The target is a bacterial protein containing a nucleotidyltransferase domain, and the sequence used here may represent just one domain of it.

Target sequence: MHRILTDNMDKIKVLCIRHNVKSLHAFGSVCTDKFDINSDIDLLISFKPMNYAEYGDTYFELAEKFEFLFKRPVDLITDKSLSNPYFIESVNLTKIPVYEA

Starting design, a 93-residue minibinder: GPLSSLALAIKQAKKSYDENDPSVLRIVRLERRMNAAGLLGADIGDAEEVRDIALRIAAENPDDSAVVHDFGMVAHAADRLIEAVREARRRNQ

Co-folded model of the target and the binder:
């Protein structure tokens, strides 16, 4: 697991708890030796149940806080956006658990 | 902020839909215009048009759960931007 994740694990956990997160995984370059200064951080997230309006606000707030924490763009993908089987397969090849409630 | 949230929502929606669709290109153009103007200068009508286009795309693709979700989030982000513009203008009066 890359240092950008492990050095921030306490803060990641606090953010996940505060934002009703069920699970958080990293995938893509941050999980490989290709990660560099120009790389985005790719995260896959699932939330505990909440109503639609609360869900949208929670998603955008958390994405902002992750970008502030990591000081780079974060591509925060929900399980509800996963539809392409080739993309799902590629995510599963590199996916590493970061937080599980 | 609300401008960055809209940009994020649009970025995700382009992954689940045709990024060259004329409606998507219109959403992108409106977002760029609002982003260049900043929160105080952004046109509420532009944000309303983004919301309306996004809701139409979702309604036209009811069986595609990713499209429904992603364009629902674009519409939600546009609504948040409308409120933020109105609040910023009230504070600046």
């Amino acid at each position: 697991m890359h240092r950008i994740l492990t050095d921030n694990m306490d803060k990641i956990k606090v953010l996940c708890i505060r934002h009703n997160v069920k699970s958080l995984h990293a995938f893509g370059s941050v999980c490989t030796d290709k990660f560099d200064i120009n790389s985005d951080i790719d995260l896959l997230i699932s939330f505990k149940p909440m109503n639609y309006a609360e869900y949208g606000d929670t998603y955008f707030e958390l994405a902002e806080k992750f970008e502030f924490l990591f000081k780079r763009p974060v591509d925060l993908i929900t399980d509800k956006s996963l539809s392409n089987p080739y993309f799902i397969e590629s995510v599963n090849l590199t996916k590493i658990p970061v937080y599980e409630a | 902020g609300p401008l960055s949230s809209l940009a994020l929502a649009i970025k995700q929606a382009k992954k689940s839909y045709d990024e060259n669709d004329p409606s998507v290109l219109r959403i992108v153009r409106l977002e760029r215009r609002m982003n260049a103007a900043g929160l105080l200068g952004a046109d509420i009508g532009d944000a309303e048009e983004v919301r309306d286009i996004a809701l139409r795309i979702a309604a036209e693709n009811p069986d595609d759960s990713a499209v429904v979700h992603d364009f629902g989030m674009v519409a939600h982000a546009a609504d948040r931007l409308i409120e933020a513009v109105r609040e910023a203008r009230r504070r600046n009066q």

The site on the target comprised a helical face running from Y52 to E64, a strand from D75 to T78, and nearby residues including K80, S81, S83 and F87. The binder met it mainly through its first and fourth helices. All structures and outcomes described here are computed predictions, untested by experiment. Each trial introduced one or two mutations into the baseline, meaning the best design found up to that point.

In trial 1, the binder bearing Q12V and A77Y was predicted to underperform the baseline by a wide margin. In the starting design, Q12 on the first helix hydrogen-bonded to target D75, and A77 on the fourth helix lay against target F60. The variant could not be placed on the target with confidence. Valine cannot form the glutamine's hydrogen bond, and tyrosine may have been too bulky for the alanine's space, but the trial could not separate these effects. Both mutations were discarded.

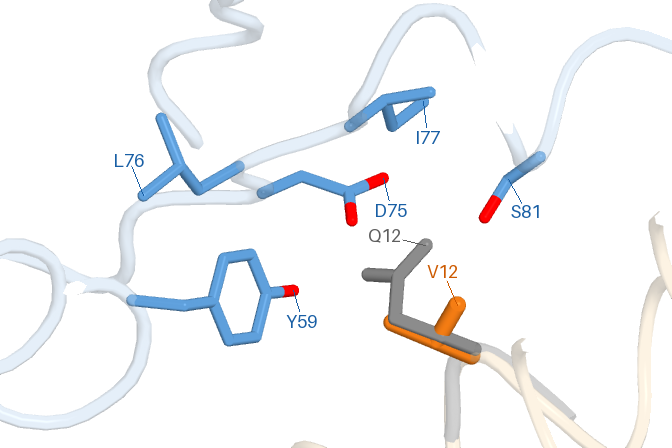
Q12V near target D75, L76 and I77, with the variant laid onto the earlier design's pose (old side chain gray, new side chain orange, target residues blue). Only one of the repeated predictions is pictured each time, with dashes for its possible hydrogen bonds; only those that persist from model to model count as bonds in the text.

Trial 2 made the single mutation Q12K, and the prediction was weaker binding. Lysine might in principle have turned the hydrogen bond with target D75 into a salt bridge, yet no reliable binding arrangement emerged. A nearby acid was evidently not enough to favor a positive charge, perhaps because the target's nonpolar L76 and I77 also border this spot. The baseline kept Q12.

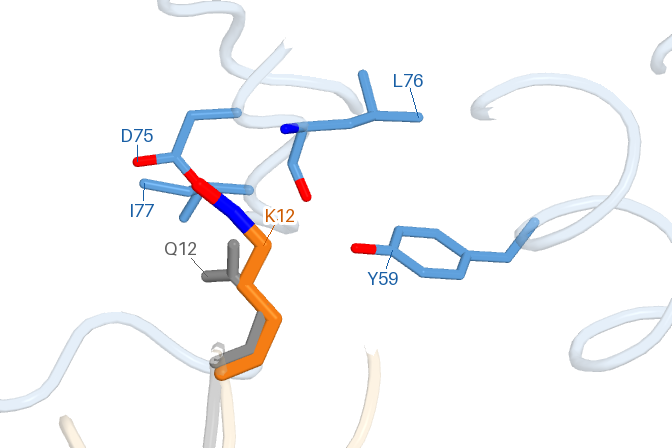
Q12K beside target Y59, D75, L76 and I77.

Relative to the baseline, M73V in trial 3 was expected to bind far worse. M73, on the binder's fourth helix, had rested against target Y55, G56, Y59 and F60, and with valine the position of the binder became uncertain. Methionine is long and flexible enough to settle among aromatic rings and over a glycine. The shorter, branched valine probably could not fill that space, and it also favors helices less. M73 was retained.

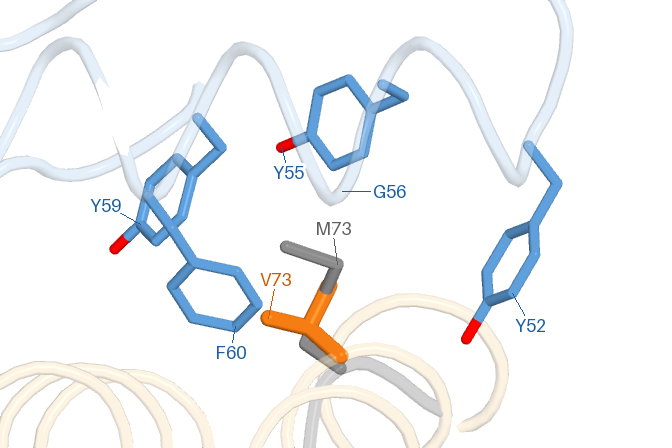
M73V among target Y52, Y55, G56, Y59 and F60.

In trial 4, the binder bearing R80F was predicted to underperform the baseline. R80, farther along the fourth helix, had formed a salt bridge with target D57 while leaning on target F60. Phenylalanine offered a ring for F60 but no charge for D57, and the variant had no dependable modelled pose. This suggested that the charge pairing mattered, and the arginine stayed.

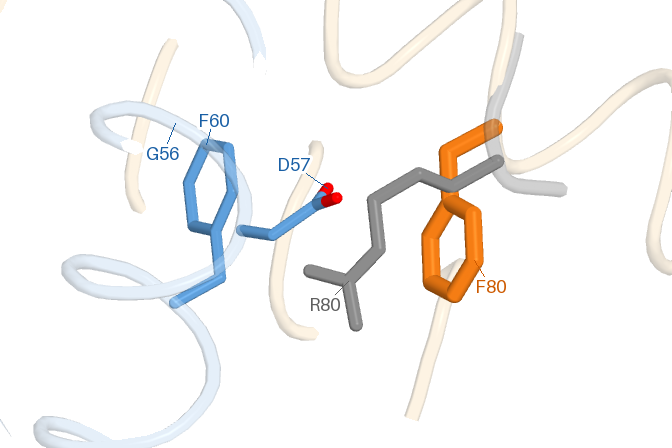
R80F near target G56, D57 and F60.

For Q12W, in trial 5, the prediction was much stronger binding. Where glutamine had hydrogen-bonded to target D75, tryptophan lay against target D75, L76, I77 and F87 and hydrogen-bonded to the backbone of L76. An indole combines a broad nonpolar face with an NH donor, which plausibly suited a strand offering both hydrophobic surface and exposed backbone.

Elsewhere, binder K15 lost its salt bridge with target D75, while binder K11 came to rest against that residue. Binder S5 gained a hydrogen bond to target E64, and binder D70 drew up against target S81. The Q12W design became the baseline.

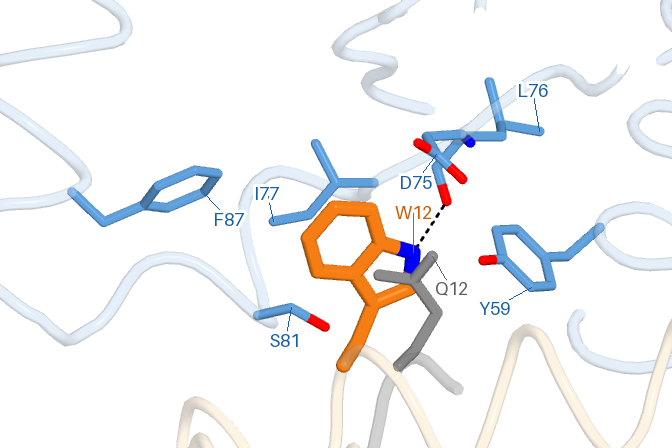
Q12W beside target Y59, D75, L76, I77, S81 and F87.

Relative to this baseline, L8M with D70E in trial 6 was expected to bind far worse. On the first helix, M8 kept the leucine's contact with target Y59 and also reached target A63. On the fourth, E70 touched and hydrogen-bonded to target S81, as the aspartate had.

Around them, hydrogen bonds were rearranged. Binder W12 exchanged the target's L76 backbone for Y59, binder S4 replaced S5 as the partner of target E64, and the backbone of binder G72 bonded to target Y52. Binder K11 also lost its close contact with target D75. The longer side chains may have nudged the binder out of its earlier fit, although neither could be singled out, and neither was kept.

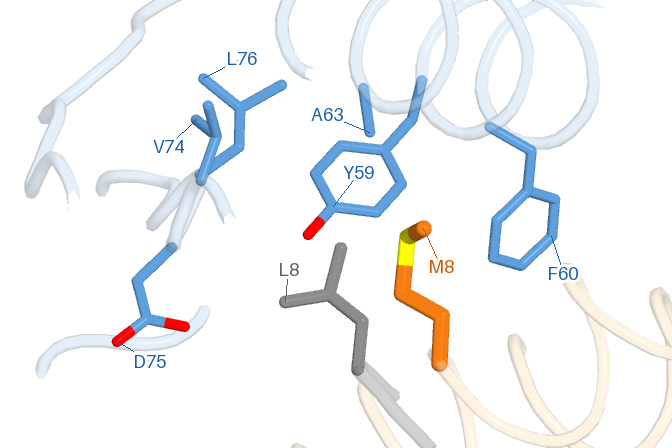
L8M near target Y59, F60, A63 and L76.

In trial 7, the binder bearing R80K was predicted to underperform the baseline. In that baseline the arginine formed salt bridges with target D57 and E64 and lay against target F60. Lysine preserved only the bridge to D57, and binder S5 lost its hydrogen bond to target E64. Positive charge alone therefore seemed insufficient, possibly because arginine reaches farther and ends in a broad, flat group. R80 remained.

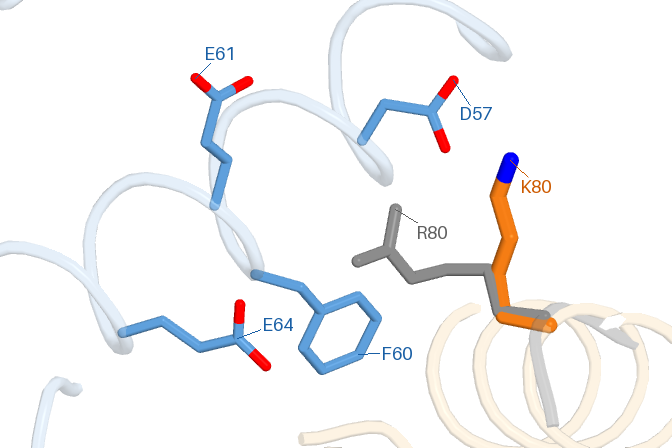
R80K near target D57, F60, E61 and E64.

Trial 8 combined W12I with G72P, and the prediction was essentially no difference in binding. Isoleucine touched only target I77, giving up the tryptophan's other contacts and its hydrogen bond. On the fourth helix, G72 had only grazed target Y52, and proline made no lasting contact. Binder S4 gained a hydrogen bond to target E67.

The contacts did not readily explain the tie. A smaller hydrophobic residue may have been adequate at position 12, or the proline may have offset a loss. The baseline kept W12 and G72.

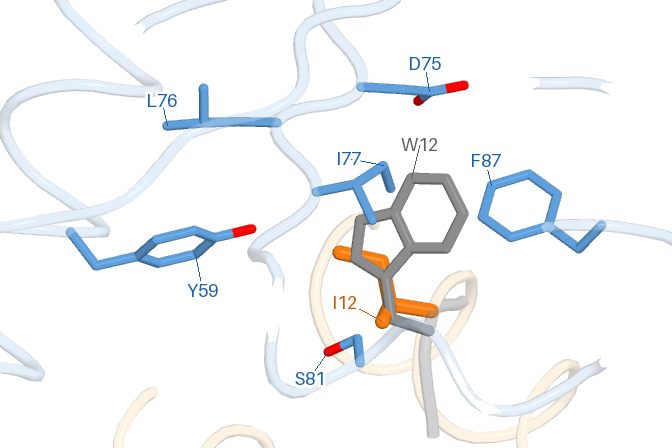
W12I beside target Y59, D75, L76, I77, S81 and F87.

Relative to the baseline, E31T with H76F in trial 9 was expected to bind better. Position 31, on the binder's second helix, made no persistent contact with the target as either residue. On the fourth helix, H76 had lain against target G56 and F60 and hydrogen-bonded to D57. Phenylalanine gave up that bond but covered target A53, G56, D57 and F60, and the backbone of binder G72 gained a hydrogen bond to target Y52.

The small side chain of A53 and the absence of one at G56 leave room for a flat, nonpolar ring. That made H76F the likelier source of the gain, though an indirect effect of E31T could not be excluded. Both mutations entered the baseline.

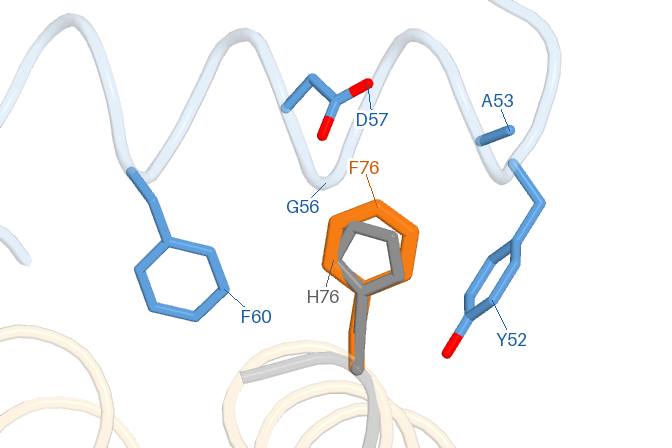
H76F over target Y52, A53, G56, D57 and F60.

In trial 10, the binder bearing G1S was predicted to outperform the baseline. The glycine at the binder's N-terminus had only brushed target E64, whereas serine hydrogen-bonded to it through the backbone. Meanwhile, binder R80 lost its contact with target F60. Glycine had made the same backbone bond in the starting design, so the contacts gave only a partial explanation. The less flexible serine may have held the terminus in place more steadily. G1S was adopted.

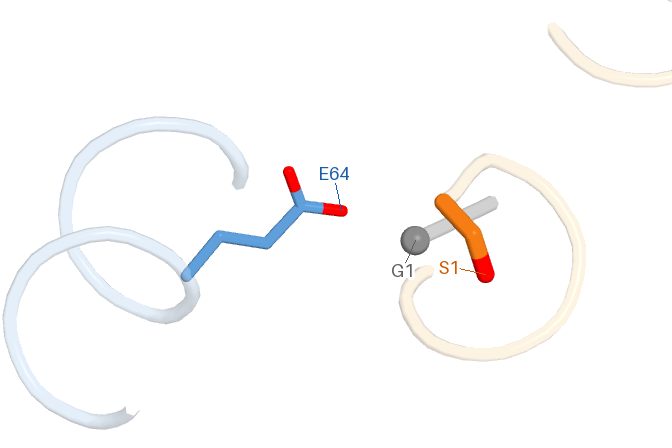
G1S next to target E64.

For F76W, in trial 11, the prediction was weaker binding. In the current baseline, F76 touched target Y52, A53, G56, D57 and F60. Tryptophan kept all of these contacts and added a hydrogen bond to D57, but the bond from the backbone of binder G72 to target Y52 disappeared. The larger ring may have displaced the fourth helix a little. As with histidine, a hydrogen bond to D57 brought no evident advantage, and F76 stayed.

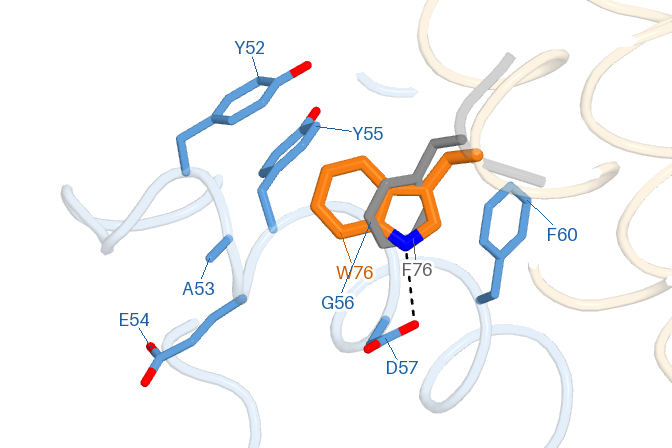
F76W over target Y52, A53, G56, D57 and F60.

Relative to the baseline, R80H in trial 12 was expected to bind far worse. The arginine's salt bridge with target D57 gave way to only a marginal contact. Histidine is shorter and mostly uncharged at neutral pH, so it probably lacked both the reach and the charge. Arginine, now favored over phenylalanine, lysine and histidine, was retained.

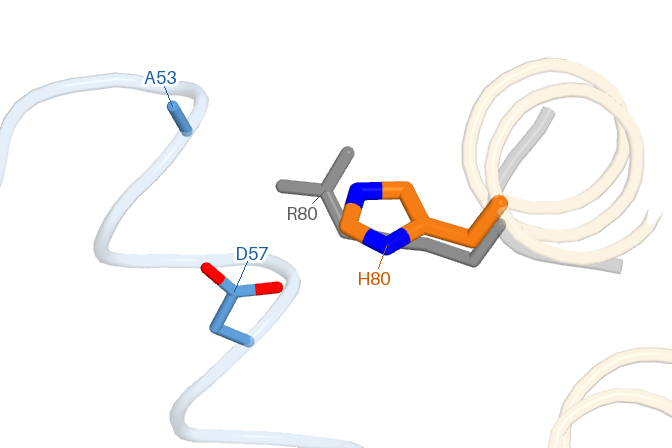
R80H near target A53 and D57.

In trial 13, the binder bearing A66H was predicted to fall far below the baseline. A66, on the fourth helix, had sat against target S81. Histidine kept that contact, reached target S83 and hydrogen-bonded to the backbone of target L82, while binder R80 regained its contact with target F60. These additions did not account for the outcome. Crowding, or the cost of removing water from a polar ring, may have outweighed them. The mutation was dropped.

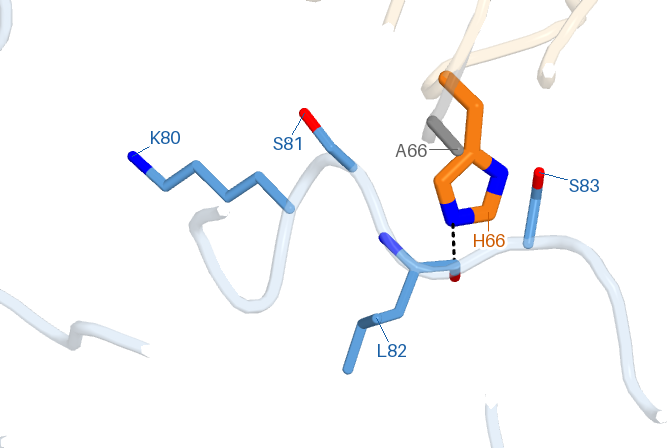
A66H beside target K80, S81, L82 and S83.

Trial 14 introduced S16D, and the prediction was weaker binding. S16, on the first helix, had scarcely met the target's loop residue S83. Aspartate hydrogen-bonded to it, and binder R80 again settled against target F60. The contacts offered no clear reason for the decline, although a partly buried carboxylate can cost more than a hydrogen bond repays. The baseline kept S16.

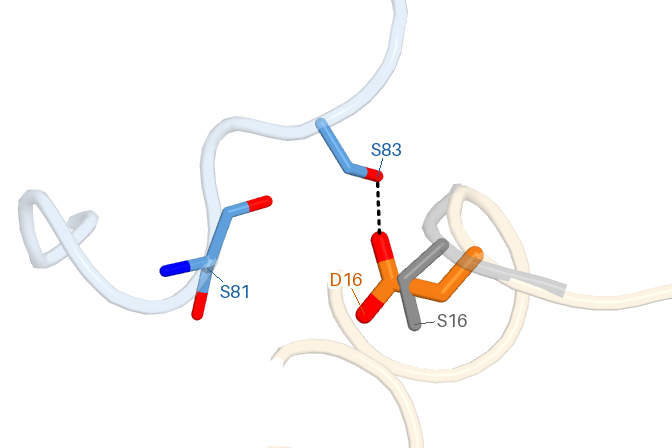
S16D near target S81 and S83.

Relative to the baseline, L8R with M73N in trial 15 was expected to bind far worse. Binder L8 had lain against target Y59, and binder M73 against target Y55, G56 and F60. The variant had no well-defined placement on the target. Putting a charged and a polar side chain against this largely aromatic surface probably disrupted its hydrophobic packing, though each mutation's share was unknown. Both were rejected.

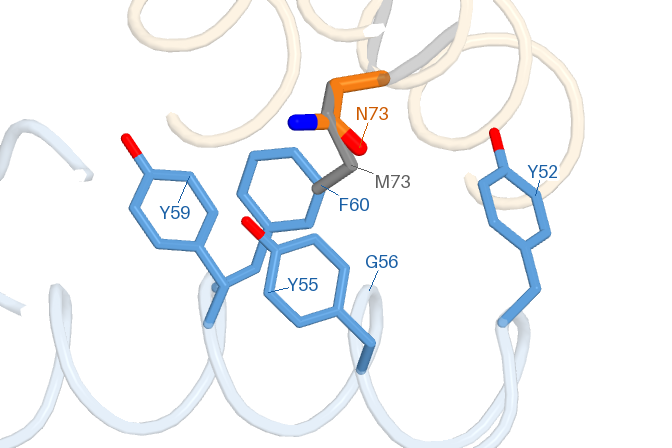
M73N among target Y52, Y55, G56, Y59 and F60, with the variant laid onto the earlier design's pose.

In trial 16, the binder bearing M73V and F76M was predicted to underperform the baseline by a large margin. Binder M73 and F76 had together covered the target helix from Y52 to F60, and without them no trustworthy pose was found. M73V alone had already had a similar effect in an earlier design, so the result said little about methionine at position 76. Neither mutation was kept.

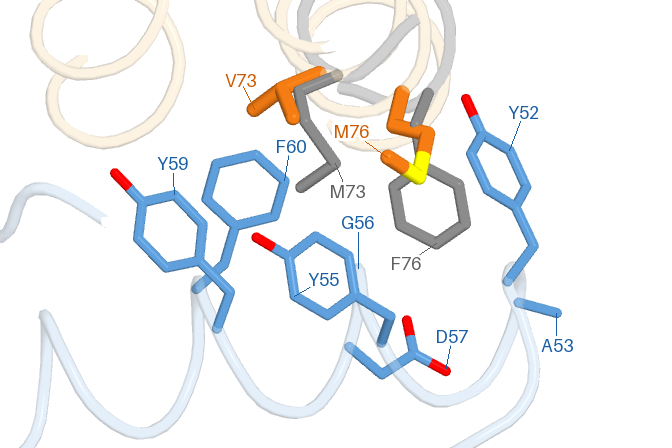
F76M and M73V against target Y52, A53, Y55, G56, D57, Y59 and F60.

The best design overall was the one from trial 10, carrying G1S, Q12W, E31T and H76F. It was predicted to bind far better than the starting design, and its interface was modelled with confidence.

Final design: SPLSSLALAIKWAKKSYDENDPSVLRIVRLTRRMNAAGLLGADIGDAEEVRDIALRIAAENPDDSAVVHDFGMVAFAADRLIEAVREARRRNQ

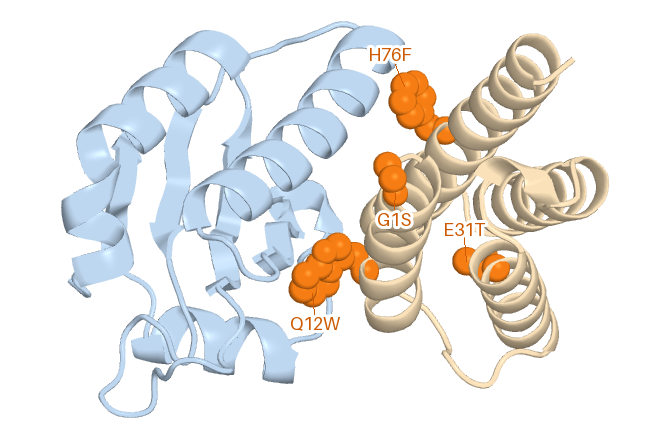
The whole final complex, with the target pale blue, the binder pale orange and the side chains that differ from the start shown as orange spheres.

The predictions favored a binder that covered the target's aromatic helical face with well-fitted nonpolar side chains. That meant the long, flexible M73 against target Y55, G56 and F60, phenylalanine at position 76 over target A53 and G56, and L8 against target Y59, with the small A9 and A77 beside target F60. At the target's strand, they favored a hydrophobic residue at binder position 12. Tryptophan had the clearest support, although isoleucine matched it when paired with G72P.

Around this core, the predictions favored arginine at binder position 80 for target D57, serine at position 1 near target E64, and alanine at position 66 against target S81. Binder K11, H69 and D70 supplied polar contacts to target D75, Y55 and S81, respectively, but were never varied alone.

The changes to avoid, by these predictions, were shortening M73, replacing R80, placing lysine at position 12 and enlarging F76 to tryptophan. Histidine at position 66 and aspartate at position 16 were also disfavored despite their added hydrogen bonds, suggesting that this target rewarded a close fit more than extra polar contacts.